The target is beta-ureidopropionase from Enterobacteriaceae.

Target sequence: MSHYLQINGQRLIDSLYALGEHGALPGGGVCRLAATAEDKAGRDFVVARMKALGLSVSIDAIGNVTGVYHGEETLPMVMMGSHIDTVATGGLYDGNYGVMAGLEVIATLQDAGIRTRRPLAVTFFTNEEGVRFQPDMMGSVVFAGEYPLAQALAAKDLDGITLDEALRNIGYKGERQPGDMAVDSYVELHIEQGPILDKRAD

The site centres on a glycine-rich loop, Ala24 to Leu33, bordered by helical residues such as Tyr17, Glu21 and Glu38 and by loops carrying Ala88, Arg132 and Asp157 to Asp159. The binder is an antibody Fv. Its residues are labelled HC (heavy chain) or LC (light chain) and numbered sequentially along each chain; unlabelled residues belong to the target.

Starting design: VH: QVQLQQSGAEVKKPGSSVKVSCKASGGSSRLSFYSWVRQAPGQGLEWMGGIFPILGTANYAQKFQGRVTITADESTSTAYMELSSLRSEDTAVYYCAQVSITDSNKMYWGKGTLVTVSS VL: SYVLTQPPSASGTPGQRVAISCSGSNSNSGRRTVHWYQQLPGAAPKLLIYSNDKRQSGVPDRFSGSNSGTSASLAISRLQSEDEADYYCAASHLRDNVNVFGGGTKVTVL

Predicted structure:
């Protein structure tokens, strides 16, 4: 791998900055809470990138979004992912990095003309910070079958809006049953292990 | 019809502190960000900081770090800004503003609180 | 530190178009989300345009915003006497999690 492929570090950095612009509230707050207009804007940005890479995009019933780079064989996939909902101090490099780094891995494979044997997927999970709705890690635990979908959708924010209503309002209540994918392994990329240190490209 | 009621004008001596309150009423969202902005006489707007009450976290402009404390009481829909070690340059109108986290289309401003710092 | 630069003044006659620029001090950081505020004489500021180009409820459609990267613009078409005010841009510097106002532009209707 390292002998033949390098990710495009500038492309990854540019995409992180572009995603990070969604959540700048008037008055100076920075926040992209689950199923808000800011979250919709961030989701739309990532989905547009997935589609530009030719990934097969699906949305499940709790709003988890998966883009699949189909492999040469019908096998359980390798899933890369994290989340894009953020809190006030949620950073450019938190869950955003795992999602955007996953997309950069796929873009690099495509640039090299490489098809993997297994499918690769990039996924971001709904309400992982647990700020607007309880519990935290909601999208991922529902995906894993560890929390009931109906109970998660019925969760209410402080103003009494359910997650179900909020997802419908932003158009991210999908039809797919959470967890109905064959996943071989899950990988979350972090900045310390990420393929990008922009100074190395020098 | 959200309304932001700020506490009244204050006259302070250099070296003292001031605490300004901002109470939201009229159907204010409980998922809100409160922002504090000041304006010295004849000058432009200057952001001081803000708070997300649901998170309990405040952010401050670098200029005010260490002198400003912003807090909120979600049960009373009230935000507070306290500025310490006052100087004459801190004479200004202090505004609070509130925006819904779930609908940035809804931002409201208080009428301002004049703080005069004089010896 | 990040600075937003606006012209100190702009003017027009009723019916004309006035545009106000807002430029950031760091041209290599990419686009910043910009908000615009109107402050009438003696009044608190009011949000006019948020997230570059979205009007707050009740703002007439003759106000519009745009952002081309390192520079944002507020345009007032069909200028009216009631538009005489100070206008401020603001941007959040998301990398540093801060908010900054421009110096303001006084619009005079001649």
């Amino acid at each position: 791998m390292s002998h033949y492929l390098q990710i495009n570090g500038q492309r990854l950095i540019d995409s992180l900055y572009a995603l990070g612009e969604h959540g700048a509230l008037p008055g100076g707050g920075v926040c992209r809470l689950a199923a808000t207009a800011e979250d919709k804007a961030g989701r739309d940005f990532v989905v547009a990138r997935m589609k530009a890479l030719g990934l097969s995009v699906s949305i499940d019933a709790i709003g988890n979004v998966t883009g699949v780079y189909h492999g040469e064989e019908t096998l359980p996939m390798v899933m890369m992912g994290s989340h894009i909902d953020t809190v006030a101090t949620g950073g450019l490099y938190d869950g955003n990095y795992g999602v955007m780094a996953g997309l950069e891995v796929i873009a690099t494979l495509q640039d090299a003309g490489i098809r993997t044997r297994r499918p690769l997927a990039v996924t971001f999970f709904t309400n992982e910070e647990g700020v607007r709705f309880q519990p935290d890690m909601m999208g991922s635990v529902v995906f894993a079958g560890e929390y009931p979908l109906a109970q998660a959708l019925a969760a209410k924010d402080l103003d009494g809006i359910t997650l179900d209503e909020a997802l419908r309002n932003i158009g991210y209540k999908g039809e797919r049953q959470p967890g109905d994918m064959a996943v071989d392994s899950y990988v979350e990329l972090h900045i310390e292990q990420g393929p990008i240190l922009d100074k190395r490209a020098d | 019809q959200v309304q932001l009621q700020q506490s009244g004008a204050e006259v302070k001596k250099p070296g003292s502190s001031v605490k300004v309150s901002c109470k939201a009423s009229g159907g204010s969202s409980r998922l809100s960000f409160y922002s504090w902005v000041r304006q010295a006489p004849g000058q432009g707007l200057e952001w001081m900081g803000g708070i997300f009450p649901i998170l309990g976290t405040a952010n401050y402009a670098q200029k005010f770090q260490g002198r400003v404390t912003i807090t909120a009481d979600e049960s009373t829909s009230t935000a507070y800004m306290e500025l310490s070690s006052l100087r004459s340059e801190d004479t200004a109108v202090y505004y609070c503003a509130q925006v819904s986290i779930t609908d940035s289309n809804k931002m409201y401003w208080g009428k301002g609180t004049l703080v005069t710092v004089s010896s | 530190s990040y600075v937003l630069t606006q012209p100190p003044s702009a003017s027009g006659t009723p019916g004309q178009r006035v545009a106000i620029s807002c430029s950031g001090s760091n041209s290599n950081s990419g686009r910043r989300t910009v908000h615009w505020y109107q402050q009438l004489p003696g009044a608190a500021p009011k949000l006019l345009i948020y997230s570059n180009d979205k009007r707050q409820s009740g703002v007439p459609d003759r106000f519009s915003g745009s952002n081309s990267g390192t520079s944002a613009s507020l345009a007032i078409s069909r200028l009216q006497s009631e538009d005489e005010a100070d206008y401020y841009c603001a941007a959040s510097h998301l990398r540093d999690n801060v908010n900054v106002f421009g110096g303001g532009t006084k619009v005079t209707v001649l």

All structures and binding outcomes are computed, and none has been measured. Each trial is built on, and compared with, the best design so far.

## Trial 1: LC 92

Changing LC serine 92 to valine, in CDR-L3, gives a design that is predicted to bind better. The serine only grazes the central loop, whereas valine rests against Ala24, Gly28 and Val30. A small branched hydrocarbon probably fills this nonpolar space more snugly. The substitution is carried forward.

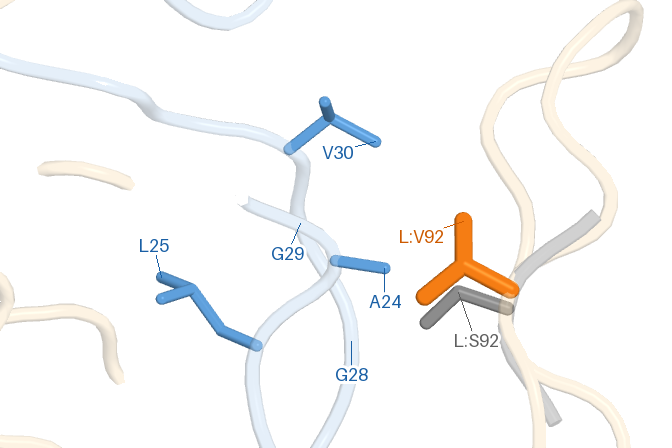
LC serine 92 to valine beside Ala24, Gly28 and Val30, with the old side chain gray, the new one orange and target residues blue. These views use one predicted model apiece and draw its polar contacts as dashes; a bond that most other predictions lack is treated as absent in the text.

## Trial 2: LC 29

LC serine 29 to methionine, in CDR-L1, leaves predicted binding about the same and is not kept. Serine touches Tyr17, while methionine finds no lasting partner. A salt bridge appearing between LC Arg95 and Asp202 brings no net benefit.

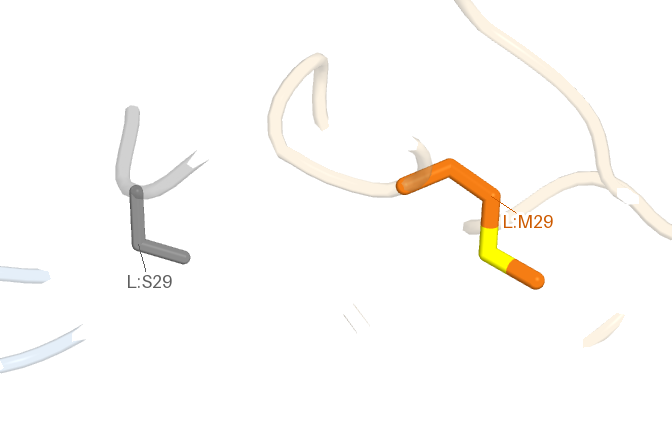
LC serine 29 to methionine, with the old binder overlaid on the new pose and no target residue near enough to draw.

## Trial 3: HC 31 and 99

With HC leucine 31 to phenylalanine and HC valine 99 to phenylalanine, predicted binding is essentially unchanged, and both are dropped. In CDR-H1, HC Phe31 extends the leucine's contacts with Asp157 and Leu158 to Leu33, Arg132 and Asp159. In CDR-H3, HC Phe99 meets Leu25 and Pro26 just as valine does, but nearby HC Thr102 and HC Ser104 lose their contacts. Gains and losses may cancel.

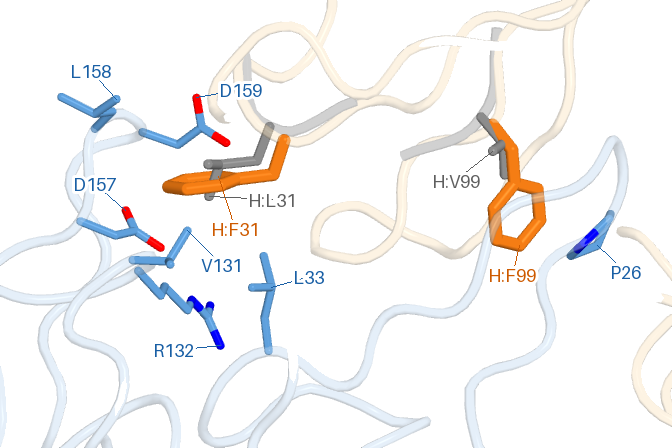
HC leucine 31 and valine 99, each to phenylalanine, with Pro26, Leu33, Arg132 and Asp157 to Asp159.

## Trial 4: HC 54

HC isoleucine 54 to methionine, in CDR-H2, makes little difference to predicted binding. Isoleucine lies against Leu158, and the more flexible methionine merely brushes Leu158 and Val131, suggesting that this contact contributes little. Isoleucine stays.

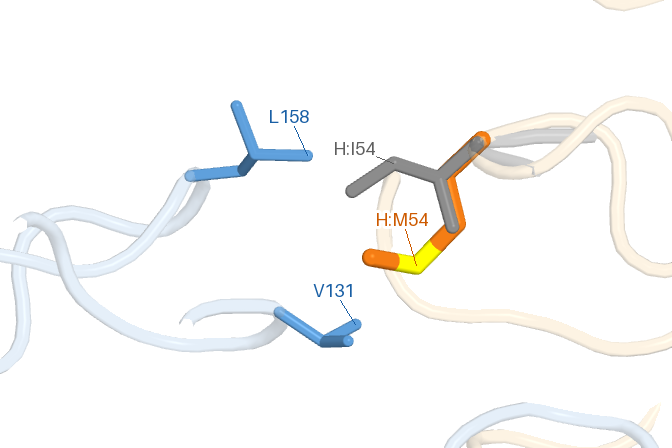
HC isoleucine 54 to methionine near Val131 and Leu158.

## Trial 5: HC 35

HC serine 35 to threonine, in CDR-H1, is predicted to bind about equally well and is not adopted. Both residues touch Gly27 and hydrogen-bond to its backbone, so retaining the hydroxyl appears to preserve the position's role.

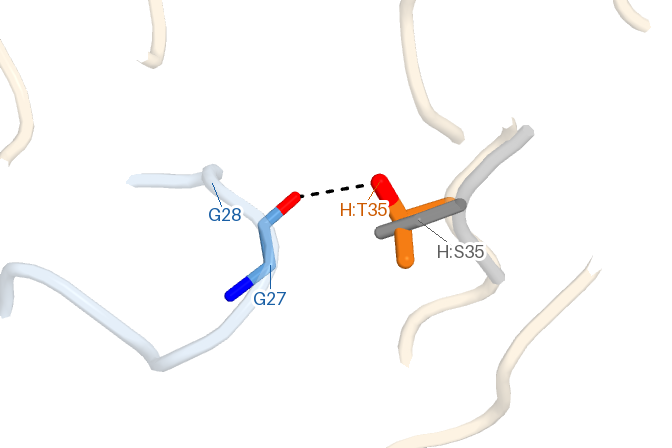
HC serine 35 to threonine beside Gly27 and Gly28.

## Trial 6: HC 35 and LC 28

The design combining HC serine 35 to aspartate with LC asparagine 28 to phenylalanine is predicted to bind far worse and is discarded. Aspartate loses the hydrogen bond to Gly27, and HC Phe33 and HC Phe52 lose some of their contact with the loop. In CDR-L1, LC Phe28 trades a faint touch on Asp14 for contact with Tyr17. Burying a carboxylate that cannot donate a hydrogen bond is a plausible cause, although neither substitution is tested alone.

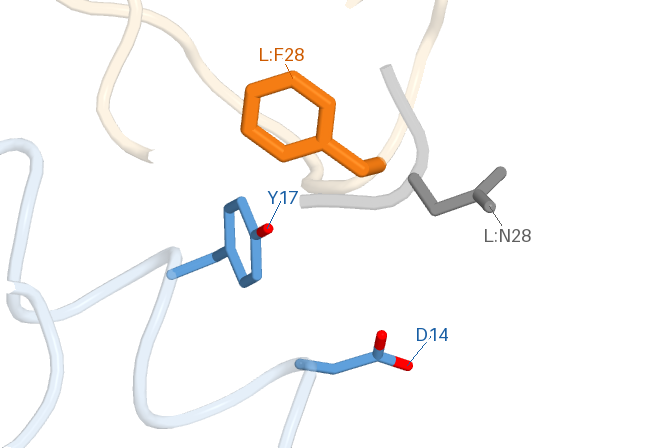
LC asparagine 28 to phenylalanine with Asp14 and Tyr17.

## Trial 7: LC 35 and 94

Together, LC histidine 35 to leucine and LC leucine 94 to aspartate make predicted binding far worse, and neither is kept. The CDR-L1 histidine hydrogen-bonds to the backbone of Ala24 and Leu25; leucine cannot, and retains only the contact with Pro26. In CDR-L3, aspartate gives up the leucine's contacts with Gly20, Glu21 and Leu92, perhaps repelled by the glutamate. Either loss could be responsible.

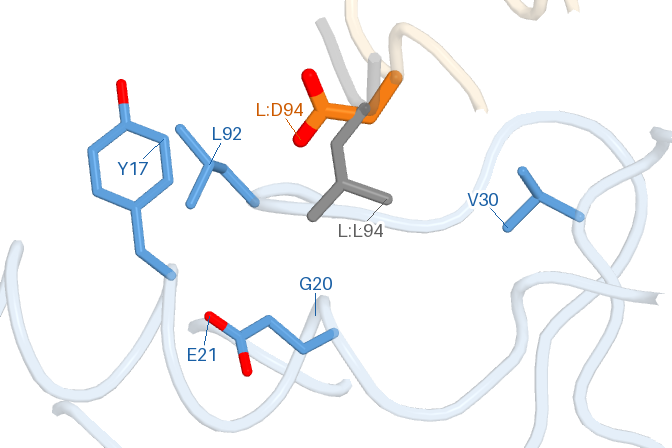
LC leucine 94 to aspartate near Tyr17, Gly20, Glu21, Val30 and Leu92.

## Trial 8: HC 59 and LC 33

HC asparagine 59 to valine with LC threonine 33 to tyrosine has no clear effect on predicted binding, so both are dropped. Neither residue at HC 59 engages the target steadily. In CDR-L1, tyrosine keeps the main-chain hydrogen bond to Glu21 and adds one to His22, but loses the threonine's bond to the Glu21 backbone and its contact with Ala24, apparently an even exchange.

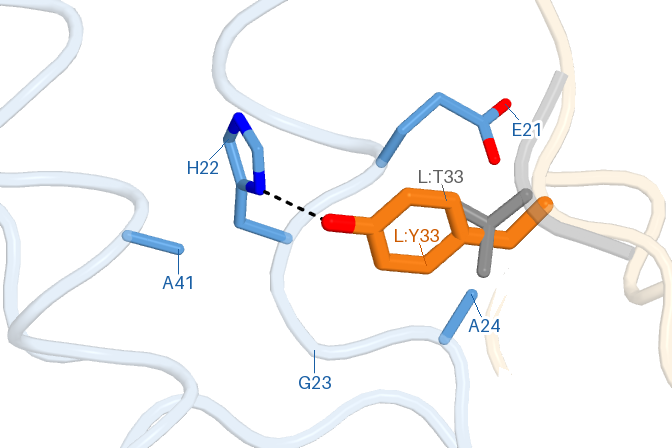
LC threonine 33 to tyrosine beside Glu21, His22 and Ala24.

## Trial 9: HC 57 and 104

Predicted binding holds level after HC threonine 57 to alanine and HC serine 104 to threonine, and the pair is set aside. Alanine forfeits only a marginal CDR-H2 contact with Ala88. In CDR-H3, threonine reproduces the serine's contact with Pro26 and hydrogen bond to Glu38.

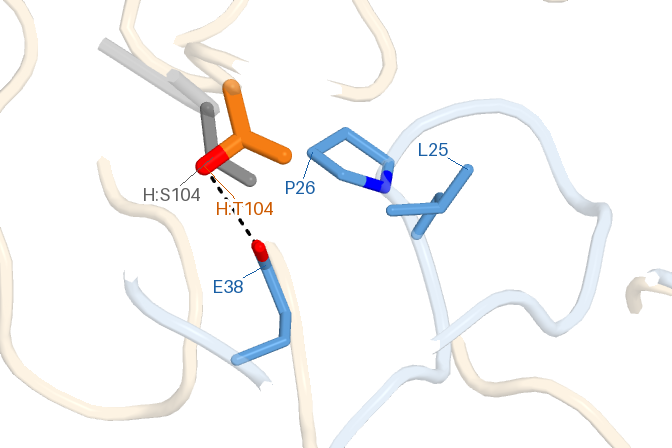
HC serine 104 to threonine with Leu25, Pro26 and Glu38.

## Trial 10: LC 99

LC asparagine 99 to isoleucine, in CDR-L3, is predicted to bind worse, so asparagine remains. Both touch Gly27 and Gly28, and although LC Val92 loses Gly28, other contacts form. The contacts do not readily explain the decline; a branched, nonpolar side chain may suit this exposed backbone less well than an amide.

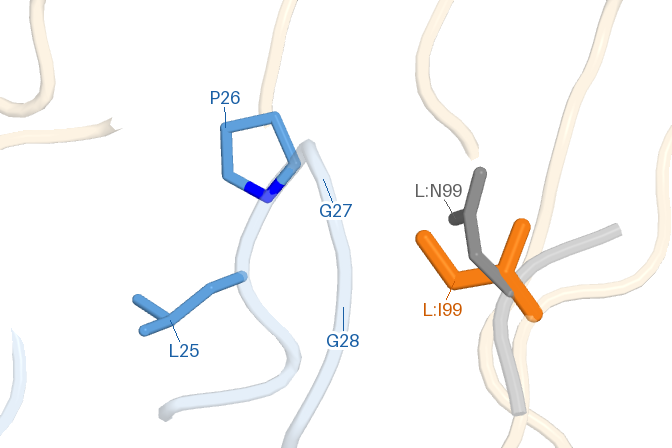
LC asparagine 99 to isoleucine beside Leu25 to Gly28.

## Trial 11: HC 31 and 101

With HC leucine 31 to tyrosine and HC isoleucine 101 to leucine, the design is predicted to bind better, and both are carried forward. Tyrosine covers the same broad patch as the phenylalanine of trial 3 and also hydrogen-bonds to the backbone of Arg132 and Leu158. In CDR-H3, HC Leu101 keeps Leu25 and Leu33 and adds Cys31. Polar anchoring and a closer hydrophobic fit could both help, but their shares cannot be separated.

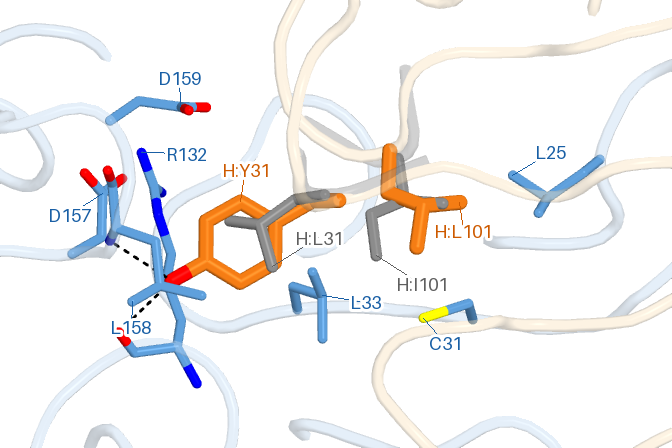
HC leucine 31 to tyrosine and isoleucine 101 to leucine, with Leu25, Cys31, Leu33, Arg132 and Asp157 to Asp159.

## Trial 12: HC 33 and LC 94

HC phenylalanine 33 to arginine with LC leucine 94 to valine is predicted to bind much as before and is not retained. The CDR-H1 ring spans Gly27 to Gly29, whereas arginine contacts only Gly28, with a possibly compensating hydrogen bond to its backbone. The shorter LC Val94 holds Gly20 and Glu21 but no longer reaches Tyr17 or Leu92.

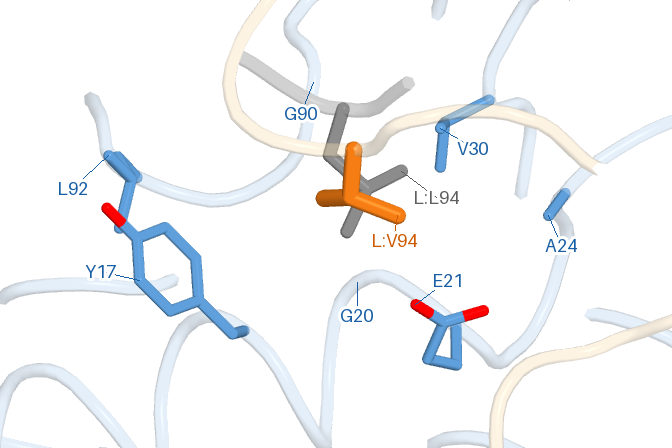
LC leucine 94 to valine near Tyr17, Gly20, Glu21 and Leu92.

## Trial 13: HC 33 and 105

HC phenylalanine 33 to leucine and HC asparagine 105 to glutamine produce no appreciable change in predicted binding, and neither is kept. Leucine still covers Gly27 and Gly28, though not Gly29. In CDR-H3, glutamine loses the asparagine's contact with Pro26 and hydrogen bond to Glu38, which therefore seem dispensable.

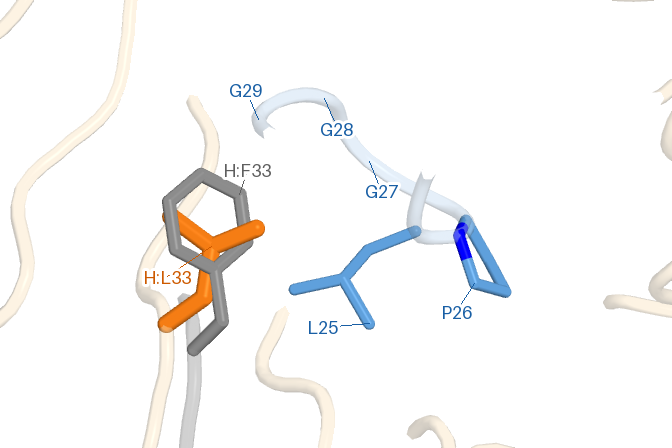
HC phenylalanine 33 to leucine beside Leu25 to Gly29.

## Trial 14: LC 29

LC serine 29 to leucine leaves predicted binding where it stands, and serine is retained. Like methionine earlier, leucine loses Tyr17 and finds no replacement, so a larger nonpolar side chain seems to offer nothing here.

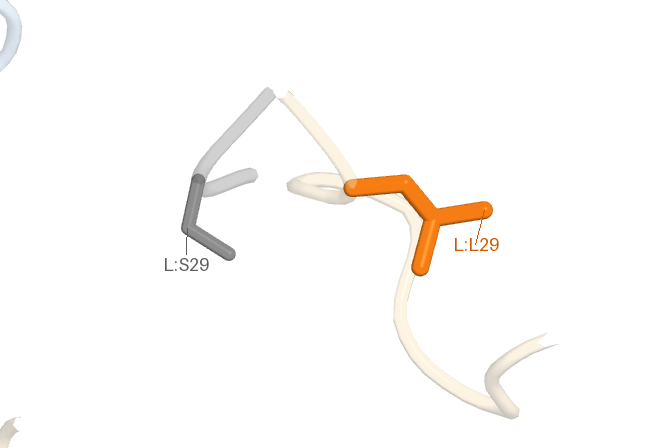
LC serine 29 to leucine, with the old binder overlaid on the new pose and no target residue within drawing range.

## Trial 15: HC 30 and 104

Pairing HC arginine 30 to serine with HC serine 104 to leucine yields a design predicted to bind better, and both are adopted. In CDR-H1, serine touches Leu158 as arginine does. HC Ser104 has by now no stable target contact, while leucine lies against Leu25, Pro26 and Glu38. This added nonpolar surface is the likelier source of the gain, though it is not isolated.

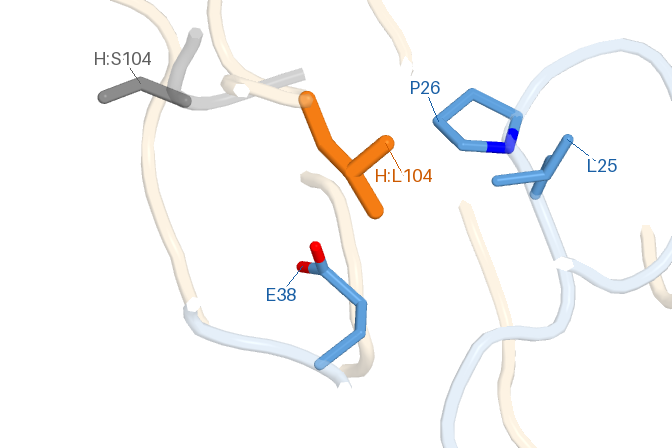
HC serine 104 to leucine with Leu25, Pro26 and Glu38, the old binder overlaid on the new pose.

## Trial 16: HC 102 and LC 35

After HC threonine 102 to tryptophan and LC histidine 35 to leucine, the design is predicted to bind far worse and is rejected. The CDR-H3 tryptophan keeps Thr36 and gains a hydrogen bond to Asp159, but HC Tyr31 loses its bond to Arg132. LC Leu35 again forfeits the backbone bonds to Ala24 and Leu25. Its presence in both this trial and trial 7 implicates the loss of histidine, without proving it.

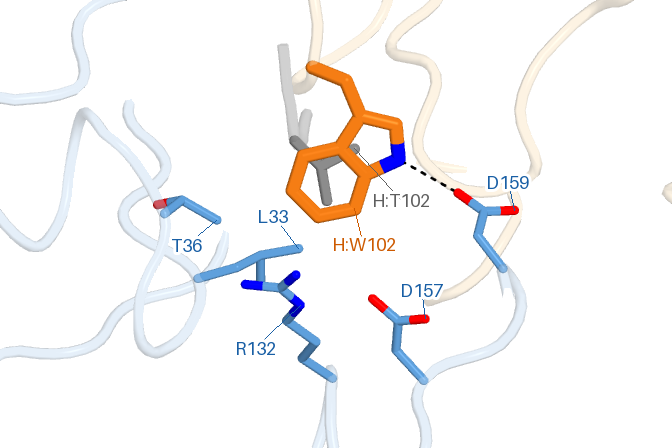
HC threonine 102 to tryptophan near Leu33, Thr36, Arg132, Asp157 and Asp159.

## The resulting design

The best design overall comes from trial 15 and carries LC Val92 with HC Ser30, Tyr31, Leu101 and Leu104. It is predicted to bind far better than the starting design, and its interface is modelled with confidence.

Final design: VH: QVQLQQSGAEVKKPGSSVKVSCKASGGSSSYSFYSWVRQAPGQGLEWMGGIFPILGTANYAQKFQGRVTITADESTSTAYMELSSLRSEDTAVYYCAQVSLTDLNKMYWGKGTLVTVSS VL: SYVLTQPPSASGTPGQRVAISCSGSNSNSGRRTVHWYQQLPGAAPKLLIYSNDKRQSGVPDRFSGSNSGTSASLAISRLQSEDEADYYCAAVHLRDNVNVFGGGTKVTVL

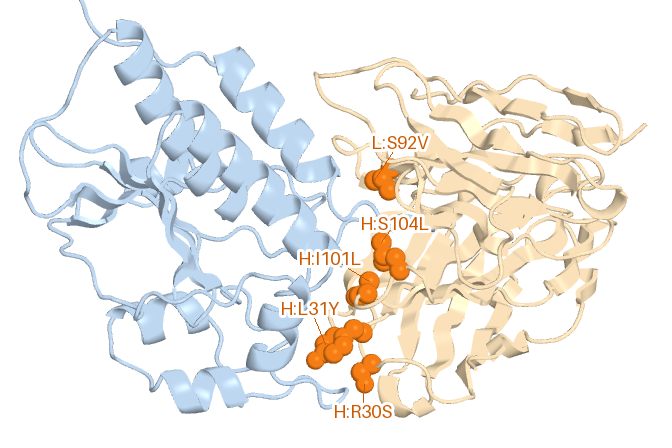
The final complex, with the target pale blue, the binder pale orange and side chains that differ from the start as orange spheres.

## What the target asks of a binder

The predictions favor a binder that satisfies the central loop's backbone while covering its nonpolar side chains. LC His35 bonds to Ala24 and Leu25, and a small hydroxyl residue at HC 35 joins LC Tyr37 in bonding to Gly27. Around them, the favored designs place valine at LC 92 against Ala24 and Gly28, and leucines at HC 101 and HC 104 over Leu25 and its neighbours. Tyrosine at HC 31 supplies both a broad ring and hydrogen bonds between Arg132 and Leu158.

The predictions disfavor isoleucine in place of LC Asn99. With less certainty, since each is tested only in a pair, they also argue against leucine at LC 35 and aspartate at HC 35 or LC 94. HC 33 tolerates varied side chains, and the alternatives tried at LC 29 and HC 54 offer no predicted gain.